Researcher: The target is the HI0074 family nucleotidyltransferase substrate binding protein from Selenomonas ruminantium, with this sequence: MLMTILQIAMKYADYHRALERLQSALYKDPDVDGIYIDASMHRFELSFYLAWNLMKVVLEYEGIEVDSPRSSICEAGKQGMIADTKMWFEMQKKRNLSSHTYNQASALDVYQLIREKYAPLLLALDKEVQRRLEVDQSN

The starting minibinder is: WDLDSSPLIFIFRILMEIVREIKKKRKNSGDPDNPEVDKILSELIKFVKQYFKDNEDYIDAFEAFLNQ

A model of the two together, with the target as the first chain:
């Protein structure tokens, strides 16, 4: 139990920091050169990776074993940790495409999706895990 | 989108509580040669110092705690 809580706390800390870095790139003027789009894409990739790994350690604390992005998202949805699992699966697909493309238009499309659709989901997970840690701490 | 900065204090508090519990477990076990616990504590201390490296007040508080 102490080791599992430790794993959640450390993973949450990394995830929150990754979201801070993503936020700092997303709020820059998109009309400046592509550096902020590029930074947003890389930080989104890290944030998504940390998101499903955070789901994994929280689920393990609850006695549920998962070991892939898809299973983590599916179980997290079943346990009420996240909503809109279809959007989370879309996010997974877009993250994979952005990492394999040399296409500027594709990167700009994903950048806009991150700002408009994916960032709220990433933030909701951050708040829910914080809430769960706060409840566990007071017990 | 407005990411709440208050979690930094929360993260520090929960990590400090875990450090305290690990140190208590070492003291109560009476086994100073438990390398698993020592490794976990060392890794956690390193994580805290790296995570808060740009927050001098948190580092100072953590170092003071470690020297008790």
């Amino acid at each position: 139990m102490l080791m599992t809580i430790l794993q959640i706390a450390m993973k949450y800390a990394d995830y929150h920091r990754a979201l801070e870095r993503l936020q700092s790139a997303l709020y820059k003027d998109p009309d400046v050169d592509g550096i902020y789009i590029d930074a947003s894409m890389h930080r989104f990739e890290l944030s998504f990776y940390l998101a499903w790994n955070l789901m994994k350690v929280v689920l393990e604390y609850e006695g549920i074993e998962v070991d892939s992005p898809r299973s983590s998202i599916c179980e997290a949805g079943k346990q009420g940790m996240i909503a809109d699992t279809k959007m989370w699966f879309e996010m997974q697909k877009k993250r994979n495409l952005s990492s394999h493309t040399y296409n500027q238009a594709s990167a700009l499309d994903v950048y806009q999706l991150i700002r408009e659709k994916y960032a709220p989901l990433l933030l909701a997970l951050d708040k829910e895990v914080q809430r769960r840690l706060e409840v566990d701490q007071s017990n | 989108w407005d990411l709440d900065s208050s979690p930094l204090i929360f993260i520090f508090r929960i990590l400090m509580e875990i450090v305290r519990e690990i140190k208590k477990k070492r003291k109560n076990s009476g086994d100073p040669d438990n390398p698993e616990v020592d490794k976990i504590l060392s890794e956690l201390i390193k994580f805290v110092k790296q995570y808060f490296k740009d927050n001098e007040d948190y580092i100072d508080a953590f170092e003071a705690f470690l020297n008790q």

Modeller: Every structure and change in binding here is predicted, not measured.

Researcher: Before I order p.Leu3Met + p.Ile14Arg + p.Phe47Met, are they predicted to hurt binding?

Modeller: Yes, predicted binding suffers, so the starting design stays as the reference. There, binder Leu3 rests against target His16, Leu19 and Glu20, binder Ile14 against target Ala9 and Leu133, and binder Phe47 against target Met10, Ala13 and Asp14. The variant has no reliable placement. A charge in Ile14's greasy site is a plausible cause, but three substitutions share the blame.

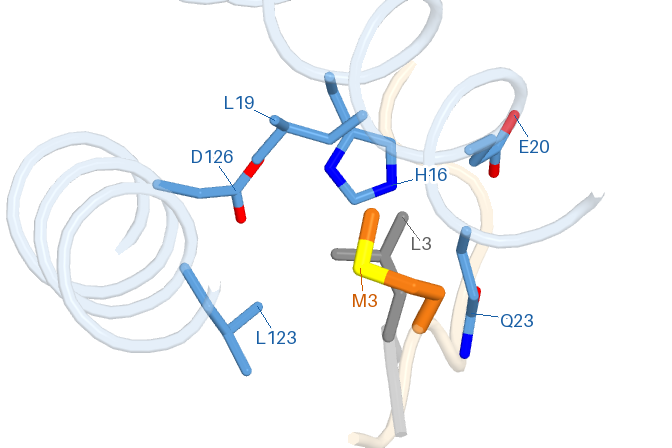
Binder p.Leu3Met near target His16, Leu19 and Glu20, with the old side chain gray, the new one orange and target residues blue. Dashes in these pictures mark polar contacts in a single prediction; the discussion ignores those that don't recur across predictions.

Researcher: Does p.Trp1Asn + p.Ile9Arg + p.Tyr51Leu leave predicted binding better or worse?

Modeller: Far worse, with no dependable pose. In the reference, binder Trp1 covers target Leu22, Leu26, Ala119 and Leu123, while binder Tyr51 lies against target Ala13 and Arg17. Binder Ile9 has no lasting target contact. Losing two aromatic rings may matter, though this step cannot separate the effects.

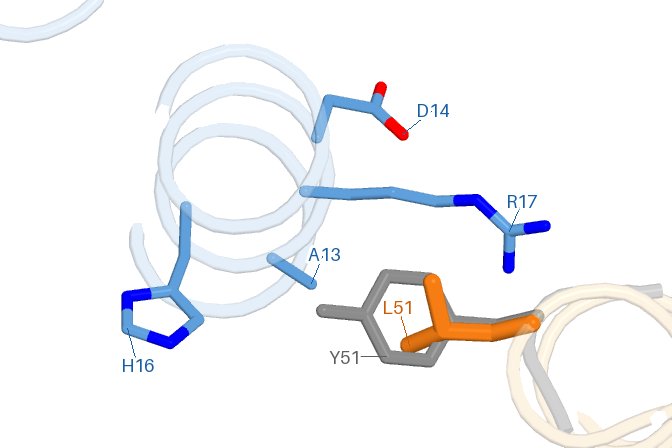
Binder p.Tyr51Leu near target Ala13 and Arg17.

Researcher: Does p.Trp1Asp + p.Glu17Arg + p.Tyr51Phe show enhanced predicted affinity?

Modeller: No, comparable, so the reference stays. Binder Asp1 gives up the tryptophan's contacts, while binder Arg17 settles against target Gln137, which the glutamate only grazed. Binder Phe51 still meets target Ala13 and Arg17, minus the hydrogen bond to Ala13's backbone. Trp1 and the tyrosine hydroxyl seem dispensable, at least in this combination.

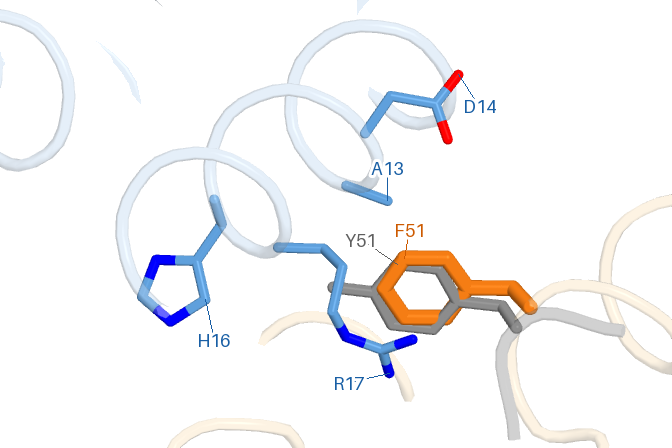
Binder p.Tyr51Phe near target Ala13 and Arg17.

Researcher: How does p.Leu44Phe compare with the reference?

Modeller: It probably matches it in the predictions and is not kept. Binder Leu44 touches target Leu6, but the phenylalanine finds no stable partner and the binder shifts. Binder Leu3 gains contacts with target His16, Gln23 and Leu123, while binder Ile11 loses target Tyr12 and Ala13, and binder Ile14 loses target Leu133. The changes may cancel.

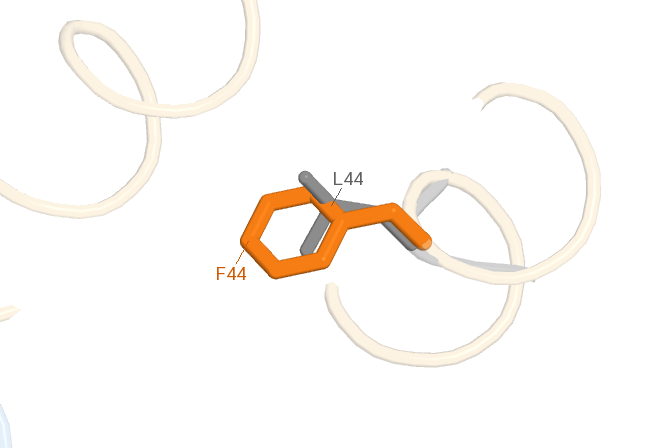
Binder p.Leu44Phe, with the old binder overlaid on the new pose and no target residue near enough to draw.

Researcher: With p.Leu3Ile + p.Ile11Val + p.Glu21Pro, is modelled binding tightened or loosened?

Modeller: Greatly loosened, by the look of it, and no convincing complex emerges. Binder Ile11 normally sits against target Tyr12 and Ala13, and binder Glu21 against target Leu2. Proline could disrupt the binder's first helix, though the shorter valine or the altered branching at position 3 could contribute.

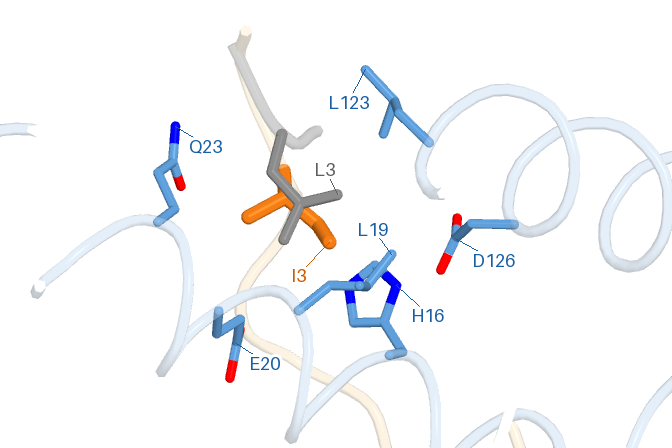
Binder p.Leu3Ile near target His16, Leu19 and Glu20.

Researcher: Would you expect p.Asp4Leu + p.Phe10His + p.Glu21Tyr to hurt binding?

Modeller: Yes, predicted binding suffers badly, leaving the pose uncertain. In the reference, binder Asp4 only brushes target His16, whereas binder Phe10 nestles among target Tyr12, Gln130, Leu133 and Glu134. The more polar histidine may suit that site poorly, but its effect is not isolated.

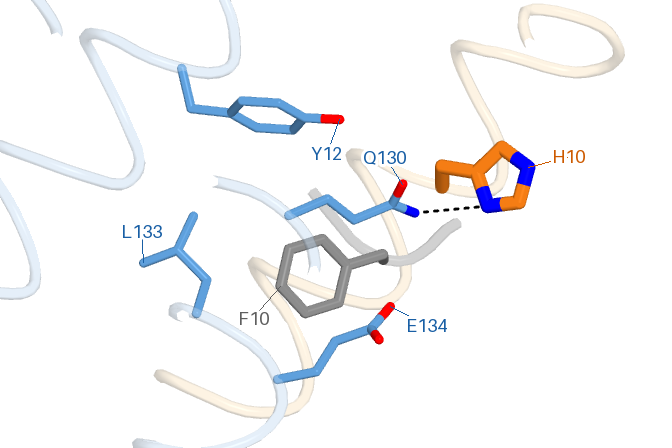
Binder p.Phe10His near target Tyr12, Gln130, Leu133 and Glu134.

Researcher: Is predicted binding better or worse with p.Ile40Ala?

Modeller: Neither; it looks about equal, and the reference stands. Binder residue 40, on the second helix, touches target Met3 as either isoleucine or alanine, so the extra bulk apparently adds little.

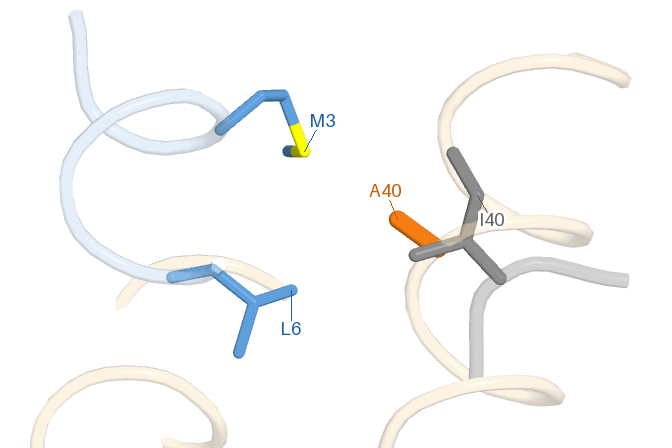
Binder p.Ile40Ala near target Met3 and Leu6.

Researcher: Does p.Leu44His enhance predicted affinity?

Modeller: No, it is sharply diminished, with no trustworthy pose. Binder Leu44 lies against target Leu6. Since phenylalanine is tolerated even without that contact, polarity seems a likelier problem than size, perhaps because this residue also supports the binder's own fold.

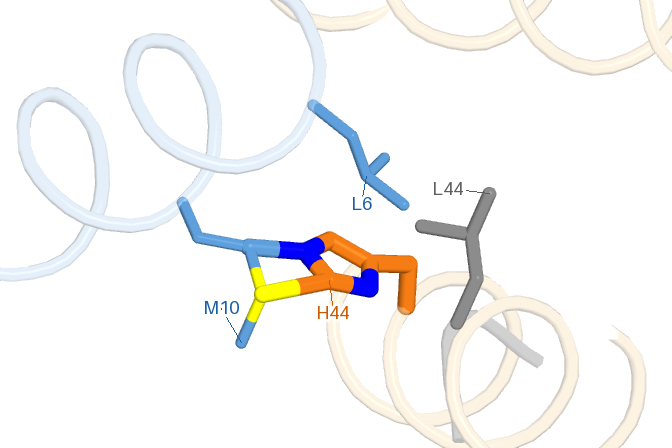
Binder p.Leu44His near target Leu6 and Met10.

Researcher: Evaluate p.Leu3Asp + p.Leu44Ala + p.Tyr51Ile against the reference.

Modeller: It probably underperforms by a wide margin, and the prediction cannot place it reliably. The substitutions put an acid where binder Leu3 meets target Leu19 and the acidic Glu20, shorten the side chain facing target Leu6, and remove the ring beside target Ala13. Any could be costly.

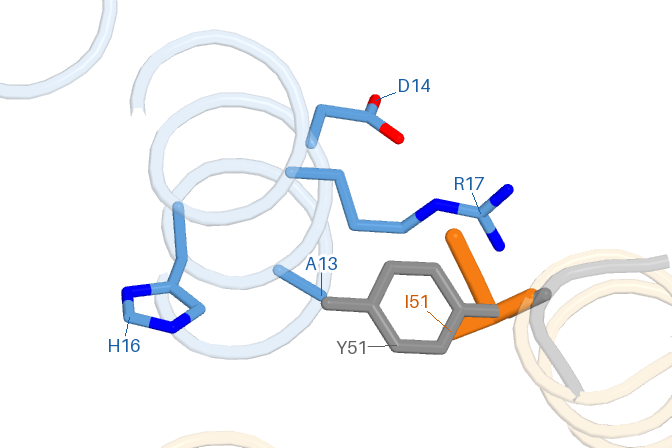
Binder p.Tyr51Ile near target Ala13 and Arg17.

Researcher: Does p.Phe47Trp tighten or loosen modelled binding?

Modeller: Seemingly neither, so phenylalanine stays. Binder Trp47 keeps the contacts with target Met10 and Ala13 but drops the one with Asp14. The site appears to accommodate a larger ring without rewarding it.

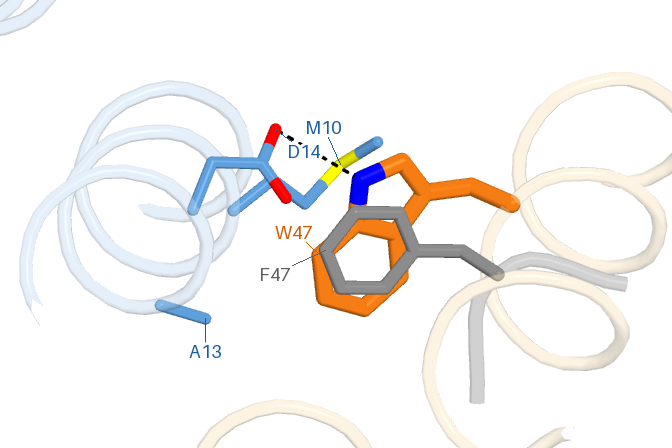
Binder p.Phe47Trp near target Met10, Ala13 and Asp14.

Researcher: Before I order p.Ile11Thr + p.Glu17Arg + p.Phe47Asn, is binding predicted to suffer?

Modeller: Yes, severely, and no credible pose remains. Binder Ile11 and Phe47 both cover target Ala13, and both become smaller and polar. That seems a likelier explanation than binder Arg17, which already appears in a neutral combination.

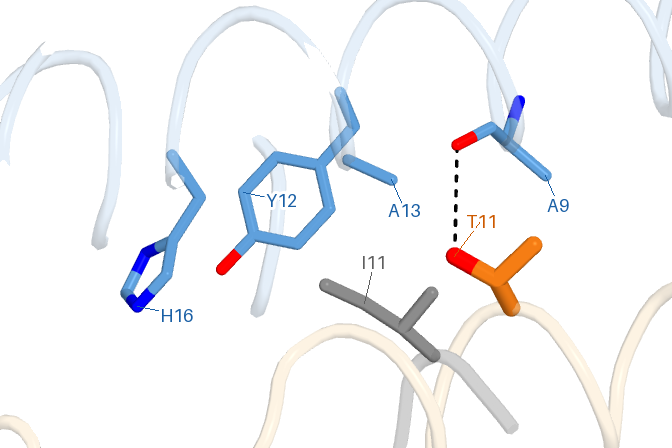
Binder p.Ile11Thr near target Ala9, Tyr12, Ala13 and His16.

Researcher: Does p.Pro7Ala leave predicted binding better or worse?

Modeller: Far better, and it becomes the reference. Binder residue 7 touches target His16 both before and after, so the contacts do not explain the gain. Alanine favors helices and restores the backbone NH that proline lacks, which may help the start of the first helix adopt a suitable shape.

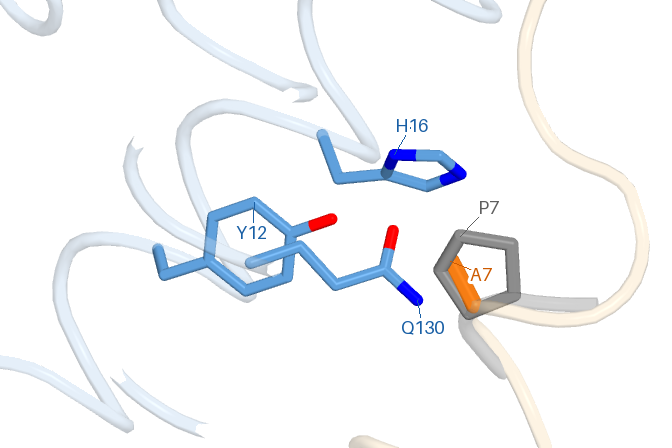
Binder p.Pro7Ala near target Tyr12, His16 and Gln130.

Researcher: Does adding p.Glu17Arg to this reference enhance predicted affinity?

Modeller: No, it is comparable and is not adopted. Where the glutamate skims target Gln137, binder Arg17 leans on it and hydrogen-bonds to its backbone. Binder Asp4 gains a backbone hydrogen bond with target His16, binder Lys39 and Glu43 reach target Met3, and binder Phe47 loses target Asp14. Extra contacts need not improve a prediction.

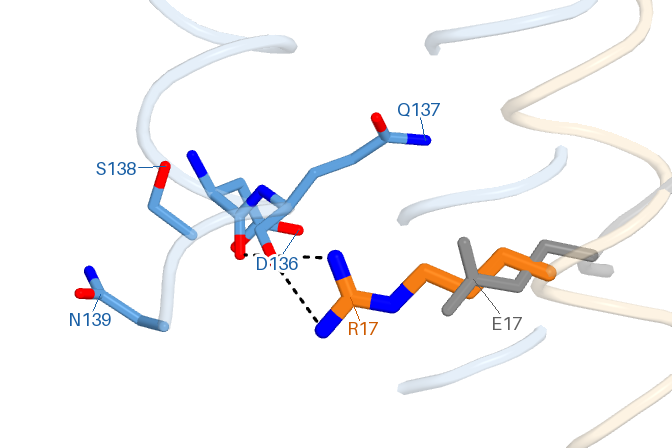
Binder p.Glu17Arg near target Asp136 and Gln137.

Researcher: How does p.Ser6Arg + p.Ile14Leu + p.Glu17Arg compare?

Modeller: It probably outperforms the reference in predicted binding, and all three carry forward alongside p.Pro7Ala. Binder Leu14 retains target Ala9 and Leu133 and adds Ile5. Binder Arg17 now lies against target Ile5, hydrogen-bonds to Tyr61 and forms a salt bridge with Asp136. Binder Arg6 just grazes target Gln130, where serine had no steady partner. Binder Ala7 gains target Tyr12, while binder Tyr51 loses its hydrogen bonds and binder Phe47 loses target Asp14. Arg17 alone is neutral, so the gain seems to need one or both companions.

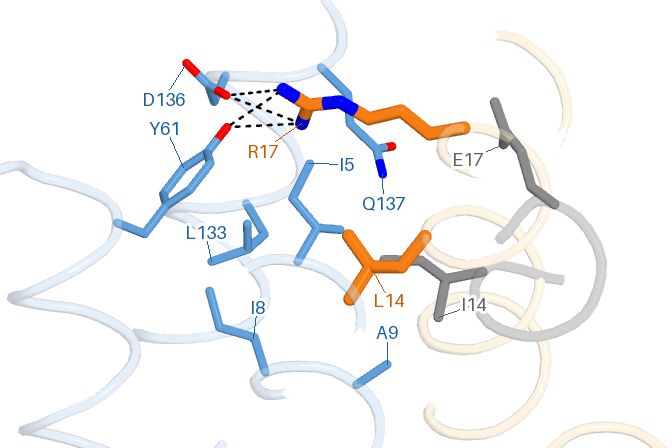
Binder p.Ile14Leu + p.Glu17Arg near target Ile5, Ala9, Tyr61, Leu133 and Asp136.

Researcher: With p.Met16Ile, is modelled binding tightened or loosened?

Modeller: Seemingly neither, so methionine stays. Neither side chain at binder position 16 holds a target contact, which fits the lack of effect from this hydrophobic swap.

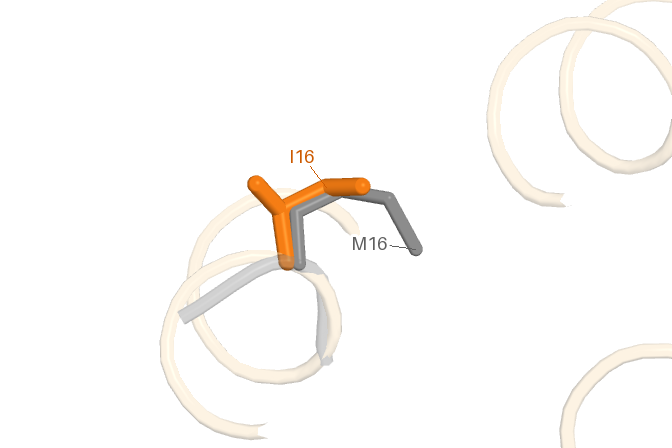
Binder p.Met16Ile, with no target residue near enough to draw.

Researcher: Is p.Phe10Tyr predicted to hurt binding?

Modeller: Yes, heavily. Binder Tyr10 keeps target Gln130 and Glu134 and gains a backbone hydrogen bond with Gln137, but loses Tyr12 and Leu133. Binder Arg17 also loses its bond to target Tyr61, and binder Lys25 leaves target Leu2, although binder Tyr51 regains target Arg17. The added hydroxyl seems to displace the ring from its hydrophobic seat, consistent with the earlier histidine combination.

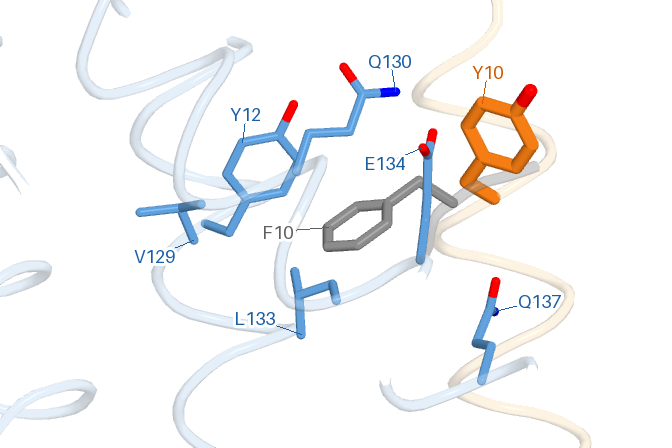
Binder p.Phe10Tyr near target Tyr12, Gln130, Leu133, Glu134 and Gln137.

Researcher: Is predicted binding better or worse with p.Asp2Asn + p.Arg13Asn + p.Phe47Gln?

Modeller: Far worse. Binder residue 2 remains marginal, and binder Asn13 loses the arginine's glancing contact with target Gln137. Binder Gln47 keeps target Met10 but not Ala13. Elsewhere, binder Phe10 loses target Tyr12, and binder Arg17 loses target Tyr61 and Asp136. Polarity at 47 is again a suspect, though not tested alone.

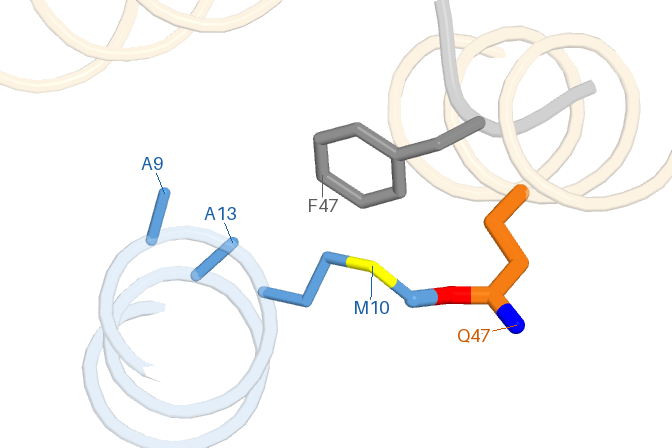
Binder p.Phe47Gln near target Ala9, Met10 and Ala13.

Researcher: Does p.Phe10Met + p.Glu21Arg + p.Phe47Trp enhance predicted affinity?

Modeller: No, it is diminished. Binder Met10 holds target Tyr12 and Gln130 but loses Leu133 and Glu134. Binder Arg21 still touches target Leu2 and forms a salt bridge with Asp136, while binder Arg17 loses both that bridge and its bond to target Tyr61. Binder Trp47 adds a hydrogen bond to target Asp14. Tryptophan alone is neutral in the earlier design, so I suspect the lost ring at 10 or competition between the arginines.

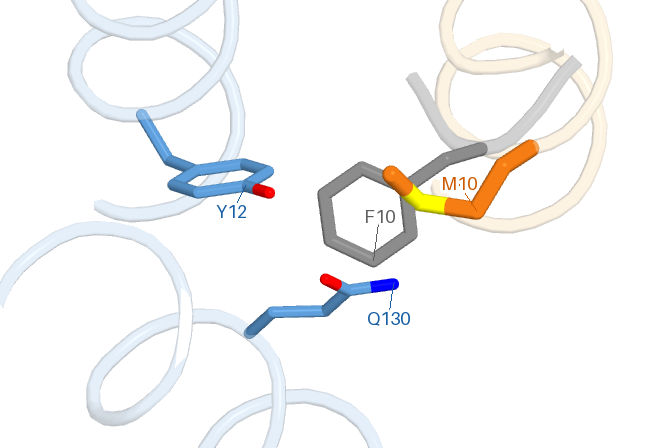
Binder p.Phe10Met near target Tyr12 and Gln130, with the old binder overlaid on the new pose.

Researcher: Evaluate p.Leu3Lys + p.Glu21Leu + p.Tyr51Leu against the reference.

Modeller: It probably underperforms greatly in predicted binding. Binder Lys3 abandons the leucine's contacts with target His16, Leu19, Glu20 and Leu123. The pose moves, and binder Trp1 loses target Leu22, Leu26 and Tyr27. Binder Leu21 still touches target Leu2, and binder Leu51 meets target Ala13 and Arg17. This suggests the charge at 3 unseats the binder's opening loop, though the other substitutions may contribute.

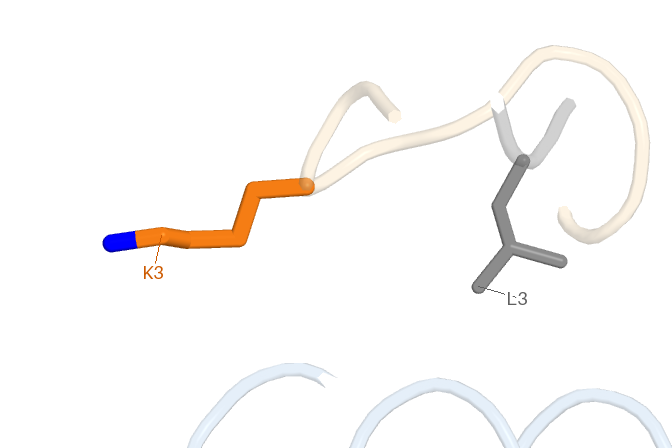
Binder p.Leu3Lys, with the old binder overlaid on the new pose and no target residue near enough to draw.

Researcher: Which design is best overall?

Modeller: The one with p.Ser6Arg + p.Pro7Ala + p.Ile14Leu + p.Glu17Arg, which has a confidently modelled interface and far better predicted binding than the start: WDLDSRALIFIFRLLMRIVREIKKKRKNSGDPDNPEVDKILSELIKFVKQYFKDNEDYIDAFEAFLNQ

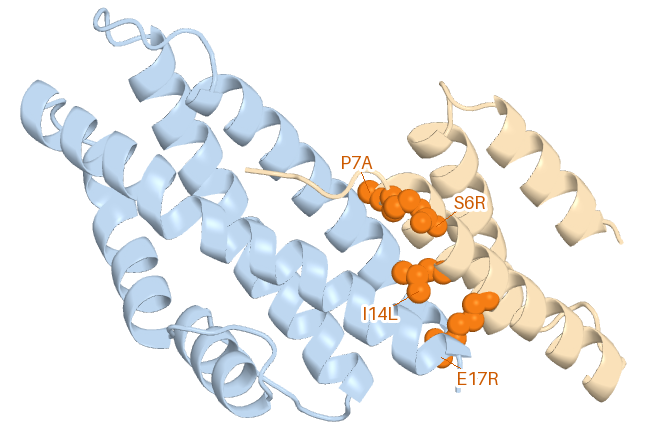
The final complex, with the target pale blue, the binder pale orange and side chains that differ from the start as orange spheres.

Researcher: What does this target want from a binder?

Modeller: The predictions favor a largely hydrophobic helical face against the target's N-terminal helix and the stretch around its Leu133. On the binder's first helix, that means alanine rather than proline at 7, phenylalanine at 10, and aliphatic side chains at 11, 14 and 18. Arg17 can pair with target Asp136 and Tyr61, but its benefit appears only in the combination with Leu14 and Arg6.

In the binder's loop, Leu3 looks worth keeping, although every replacement comes with other substitutions. Trp1 covers a broad hydrophobic patch yet is dispensable in one combination. On the second helix, the predictions favor leucine or phenylalanine at 44 and aromatic rings at 47 and 51, while 40 tolerates alanine.

The clearest things to avoid are tyrosine at binder position 10 and histidine at 44. Combined substitutions also caution against charges at 3 or 14, polar residues at 11 or 47, proline at 21, and a second arginine competing for target Asp136.